The target is an SRPBCC domain-containing protein.

Target sequence: MKTAVLALLLAAGIPAHATCAGQPDDKAKVLQIELSIPAPVHEVWQAFTTEQGLTTWLAPSVSVDLKPGGDWLVKFPGSTGGGTIVSFVPEKEIVINALAPDRFPNVRVARTRAVFTFTPAGGSTLVRLTQTGWQSGAEWDAAYEYLAGGNAQLLAMLHHRFVAGPTDWQKAMAIAPKPVSKGEKQ

Starting minibinder sequence: MRSPWIDRKIKGQELDGNILYLYNGDKVIEVELTEESAEKFKSNKEILKVKEVILEKPDDPTNIIHLTYKTENGIIRILYLPFTKIIIDDED

Predicted structure:
Amino acid sequence: MKTAVLALLLAAGIPAHATCAGQPDDKAKVLQIELSIPAPVHEVWQAFTTEQGLTTWLAPSVSVDLKPGGDWLVKFPGSTGGGTIVSFVPEKEIVINALAPDRFPNVRVARTRAVFTFTPAGGSTLVRLTQTGWQSGAEWDAAYEYLAGGNAQLLAMLHHRFVAGPTDWQKAMAIAPKPVSKGEKQ
Amino acid sequence: MRSPWIDRKIKGQELDGNILYLYNGDKVIEVELTEESAEKFKSNKEILKVKEVILEKPDDPTNIIHLTYKTENGIIRILYLPFTKIIIDDED
């Protein structure tokens, strides 16, 4: 995992004045990513929606409260990602009111809507992210491109968990480079 | 935390037999794919049309690469390819 946890990064409440500035007014842009995971949907759902599951692939420190308004959080040094669960249908869909990385503060305040769907296909599961709520502007465009790459890596990590088994975070952290304050570019 | 993943922006690709050559500027990454993976790559009409691919590989003994690309319709897809041998030039 890169020094900054990518992709689906989330934090903190919305000030009243931010809601006025952050309202989406163009739904043409959609981020859509899909990957087939070689595991039954029950197992993929558990890996995505429980703390025990998330710690096997996403991050060593997470928080999940699987209910409307509950947390779906990733905790890493100096930052918190993830979002607030809007709704879910067990083993089929989870909707997350997602925050961007700290480097995109206006996108982070406004949030986007991330819908993950889980579709059985034989012994595998097709996982699809559909993320909407992107607005116009340079920061929004940069966030879209960043999260396109980062959310693709997120799904690749989920796939890897089912190919290679749970991540050994002690070993993974021993070989990681020291984080830099900016954390941009690979 | 160090990423357990190696990633590279690829600006050109060529499959010769089972060896996939991935061009990252002046550097070449060579991936000897399994026979099944080579057929999977060769049969993927979408990836053959794109100019940019992101190579991602776990930094562990698992012999799999991910090639991430954007389709003409803007959908991001990930092509998962088991391999038998890989040579990656590091930045030294």

All structures and binding changes here are computed predictions, not laboratory measurements.

## Variant 1: G74→I

Does G74→I in the binder improve complementarity with the target?

Result: No, predicted binding worsens sharply, and the starting design remains the running best. G74 grazes target Q32, just before binder I76 pairs its backbone with the target's strand. With isoleucine, the binder cannot be placed reliably. The position may need glycine's small size or backbone freedom.

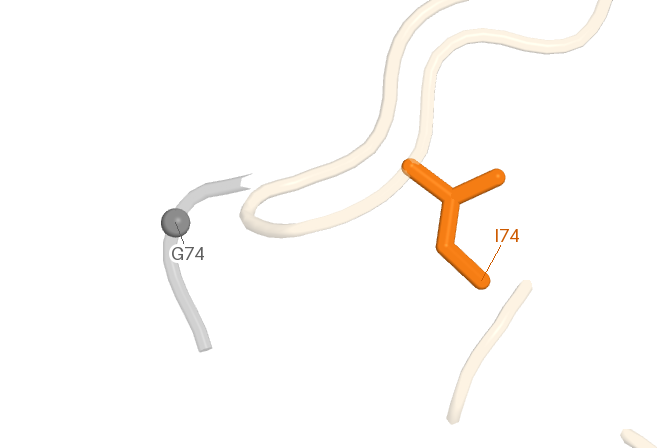
G74→I is overlaid on the earlier pose, with old side chains gray and new ones orange; target residues, blue in close-ups, are too distant to appear. In every panel, a dashed line is a polar contact in that particular model; the text goes by what most predictions agree on, which may be fewer bonds.

## Variant 2: R77→E

What is the net effect on binding when the running best takes R77→E?

Result: A large predicted loss, so the mutation is dropped. R77 forms a salt bridge with target E34, while the variant has no dependable docked arrangement. Glutamate probably turns that attraction into repulsion.

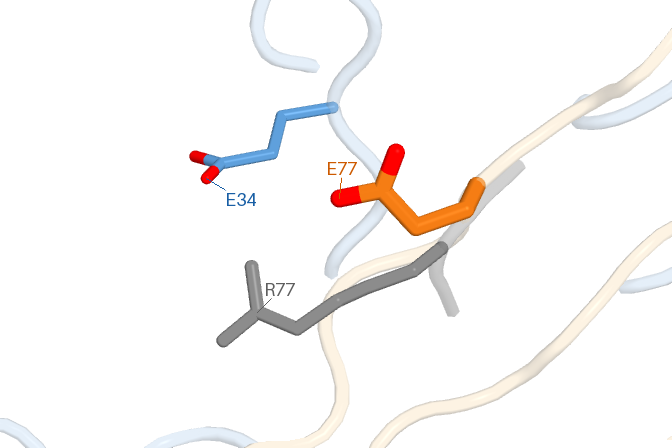
R77→E is shown with target E34.

## Variant 3: W5→S

Does W5→S confer improved recognition of the target?

Result: No, predicted recognition is about the same, and W5 stays. From the binder's first strand, tryptophan rests against A156, M157 and H160 on a target helix. Serine makes no lasting contact. As the pose shifts, binder T62 gains a hydrogen bond to target H160, and binder I64 trades target V163 for H160, which may compensate.

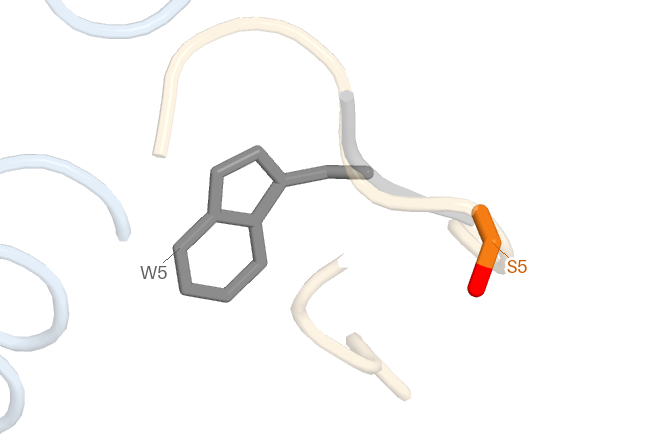
W5→S is shown with the old binder overlaid on the new pose.

## Variant 4: G74→Y

Does G74→Y make the interface more complementary?

Result: No, modelled binding is far worse, so glycine stays. Its light touch on target Q32 gives way to a complex too uncertain to interpret. Both a branched and an aromatic replacement fare badly, suggesting limited room or a backbone shape that favors glycine.

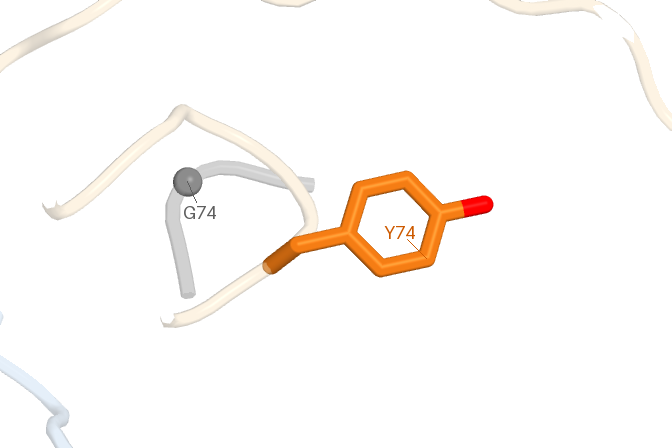
G74→Y is overlaid on the earlier pose.

## Variant 5: R2→H

How does binding change overall with R2→H?

Result: No net effect is predicted, and R2 stays. This loop residue only brushes target M1 as arginine and target I175 as histidine. The pose shifts and binder W5 reaches target Q153, without evident benefit.

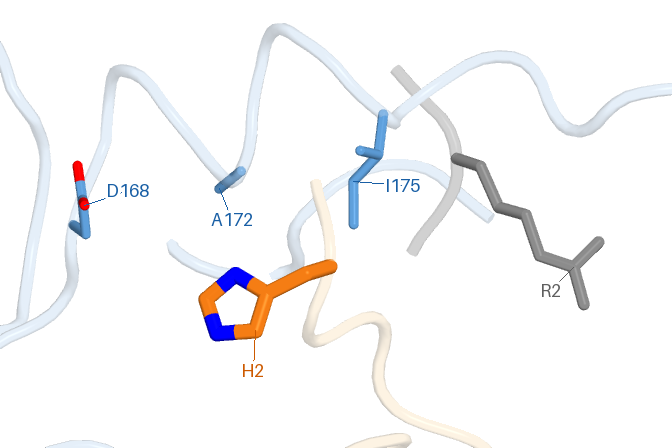
R2→H is shown near target D168, A172 and I175, with the old binder overlaid on the new pose.

## Variant 6: Y80→A

Does Y80→A help the binder recognize the target?

Result: No, predicted recognition is much worse, and the mutation is discarded. Y80, further along the binder's pairing strand, lies against target H159. The alanine variant yields no trustworthy placement. A lone methyl group may offer too little surface to fill this site.

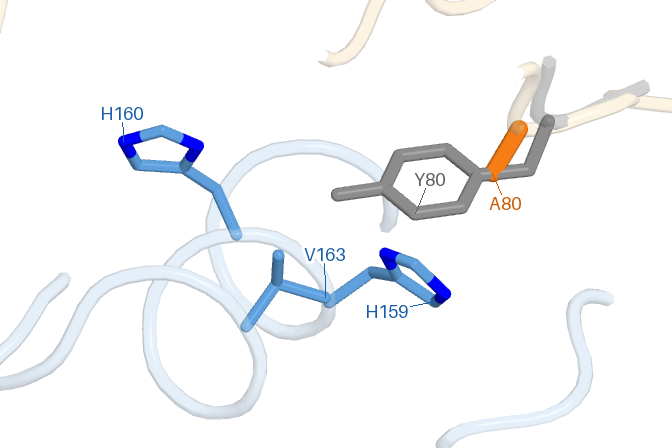
Y80→A is overlaid on the earlier pose beside target H159, H160 and V163.

## Variant 7: E56→F

Does E56→F improve the fit at the interface?

Result: Yes, predicted binding improves, and this becomes the running best. E56, on a binder strand, contacts target Q153. Phenylalanine meets both Q153 and A152, and the shifted pose also brings binder T68 against target A152. A nonpolar ring plausibly suits this alanine-bearing helix face better than a charged group.

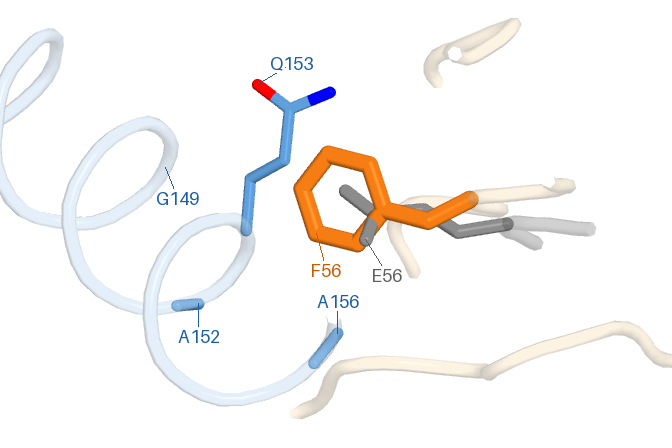
E56→F is shown with target G149, A152, Q153 and A156.

## Variant 8: R2→Y

What is the net effect of adding R2→Y to the running best?

Result: Predicted binding is essentially unchanged, so R2 remains. Arginine here skims target P177, whereas tyrosine lies against target K2, P60, W169 and M173. Extra contacts from a possibly mobile chain end need not help.

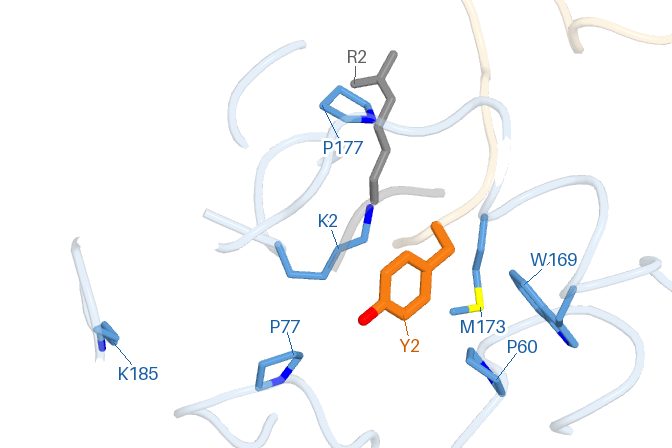
R2→Y is shown with target residues including K2, P60, W169, M173 and P177.

## Variant 9: R77→K

Does R77→K confer better recognition of the target?

Result: Yes, predicted recognition improves, and K77 joins F56 in the running best. Arginine and lysine both lie against target E34 and form a salt bridge with it. The charge pairing survives, but the contacts do not explain lysine's advantage.

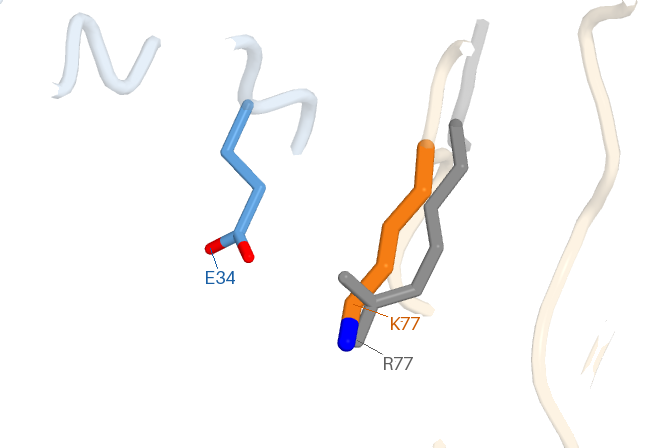
R77→K is shown with target E34.

## Variant 10: R2→G

Does R2→G improve complementarity with the target?

Result: No, computed binding is about the same, and the mutation is left out. Arginine's faint contacts with target M1 and A172 disappear. The pose shifts, parting binder P4 from target A172 and binder I64 from target V163. Position 2 appears to contribute little.

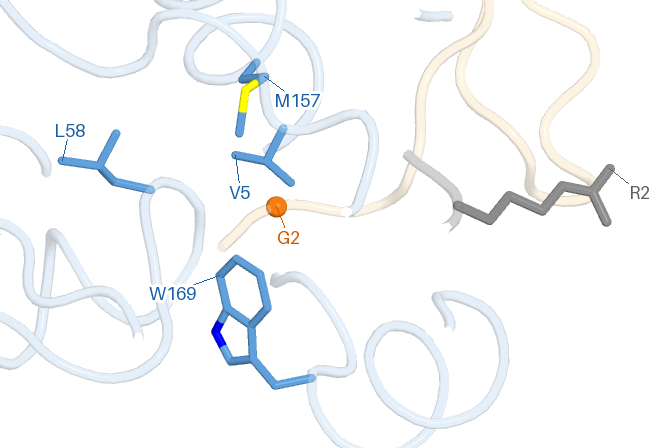
R2→G is shown near target V5, L58, M157 and W169, with the old binder overlaid on the new pose.

## Variant 11: W5→K

What happens to binding when the running best takes W5→K?

Result: A net loss is predicted, so W5 is kept. Lysine holds none of tryptophan's contacts with target A156, M157 and H160. In the shifted pose, binder Y80 gains target V163, but binder M1, P4 and F56 lose target M173, A172 and A152, respectively. Since serine is tolerated in the starting design, the cost may come from lysine's charge or the changed background, rather than from losing the ring alone.

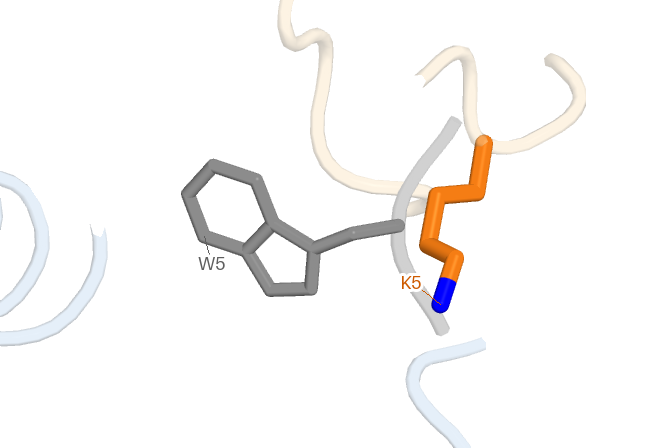
W5→K is shown with the old binder overlaid on the new pose.

## Variant 12: Y80→P

Does Y80→P improve recognition of the target?

Result: Yes, modelled recognition improves, and P80 is carried forward with F56 and K77. Proline keeps tyrosine's contact with target H159 and adds target L35. Its compact ring may fill this site and restrain the backbone as alanine cannot. The pose also shifts: binder I54 settles against target A152, Q153 and A156, while binder F56 leaves the first two and binder W5 leaves the third.

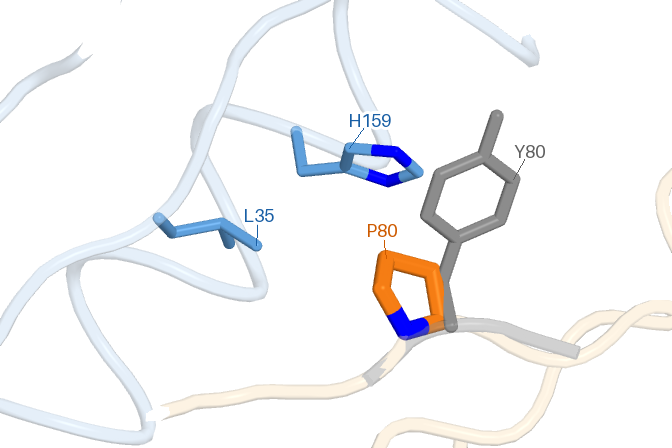
Y80→P is shown with target L35 and H159.

## Variant 13: D7→S

Does D7→S give a more complementary interface?

Result: No, predicted binding holds level, and D7 stays. On the binder's first strand, aspartate grazes target G149 and Q153, and serine grazes only Q153. Such marginal contacts probably matter little.

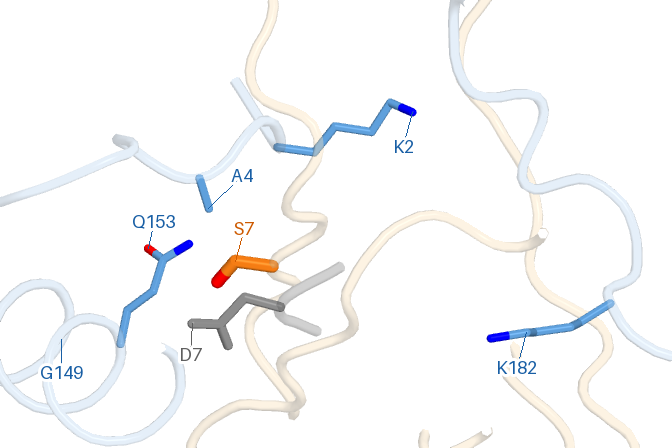
D7→S is shown with target residues including G149 and Q153.

## Variant 14: T68→A

What is the overall effect of T68→A on binding?

Result: No net effect is expected, so T68 remains. In the current arrangement, either side chain at this strand position only just reaches target A152. A shift in pose separates binder T62 from target V163 at no apparent cost.

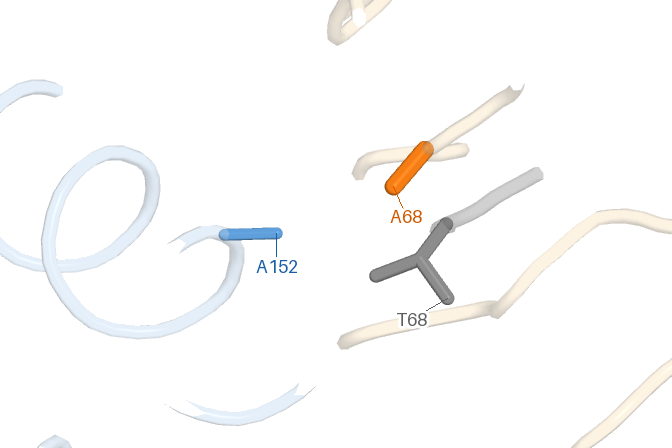
T68→A is shown with target A152.

## Variant 15: N73→S

Is the target better recognized with N73→S?

Result: No, predicted recognition is essentially unaffected, and N73 stays. Neither polar side chain makes lasting contact with the target from this binder loop, which likely explains the indifference.

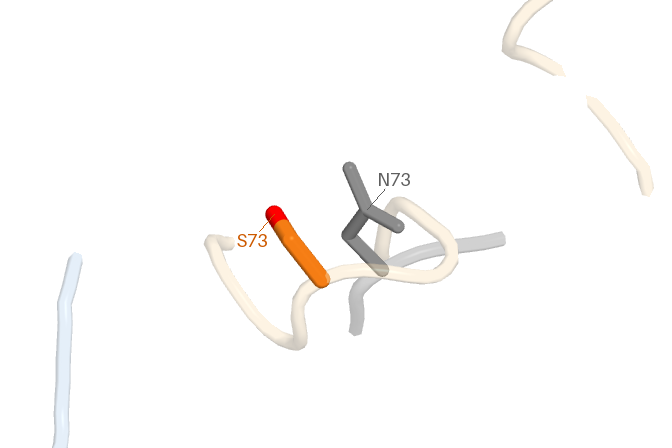
N73→S is shown with no target residue close enough to draw.

## Variant 16: H66→V

Does H66→V improve complementarity at the interface?

Result: No, predicted binding worsens greatly, and H66 is retained. From its strand, histidine lies against target A156 and H159 and hydrogen-bonds to H159. Valine scarcely reaches A156. The pose shifts, pulling binder I54 off the target helix, although binder W5, F56 and P58 regain target A156, Q153 and H160, respectively. Histidine's reach and hydrogen bond probably both help seat the binder.

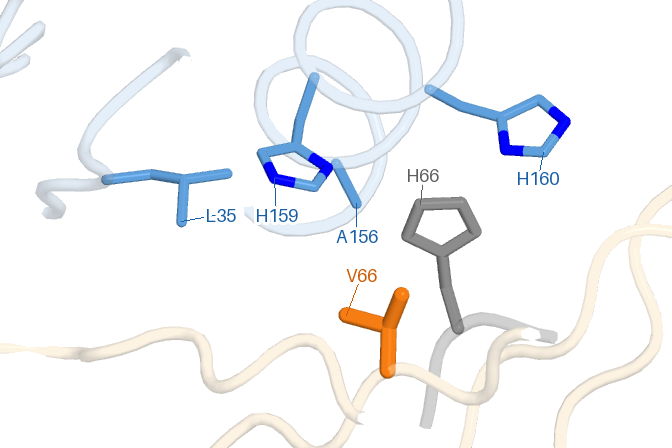
H66→V is shown with target L35, A156, H159 and H160.

## What the predictions favor

The best design carries E56→F + R77→K + Y80→P. It has a confidently modelled interface and is predicted to bind far better than the start.

Final sequence: MRSPWIDRKIKGQELDGNILYLYNGDKVIEVELTEESAEKFKSNKEILKVKEVILFKPDDPTNIIHLTYKTENGIIKILPLPFTKIIIDDED

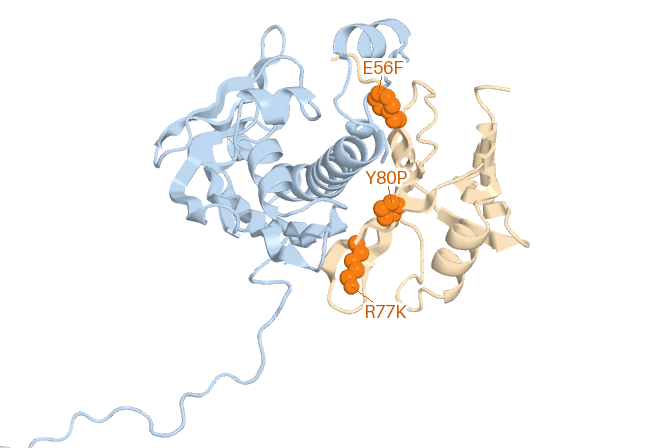
The final complex shows the target in pale blue and the binder in pale orange, with the changed side chains F56, K77 and P80 as orange spheres.

Along the target's strand, the predictions favor a partner strand, with binder I76 making backbone hydrogen bonds to target Q32 and E34. Nonpolar binder I78 covers target I33, L35 and A152. On this binder strand they prefer glycine at 74, a positive charge at 77 opposite target E34 (lysine over arginine), and proline at 80 against target L35 and H159.

Along the target's helix, they favor histidine at binder position 66, hydrogen-bonded to target H159, amid largely nonpolar side chains. Binder I54 covers target A152, Q153 and A156, binder W5 meets target M157 and H160, and binder F56 ends up against target H160 and A172.

The substitutions tried at binder positions 2, 7, 68 and 73 make little predicted difference. The predictions argue against bulk at 74, a negative charge at 77, alanine at 80, valine at 66 and lysine at 5.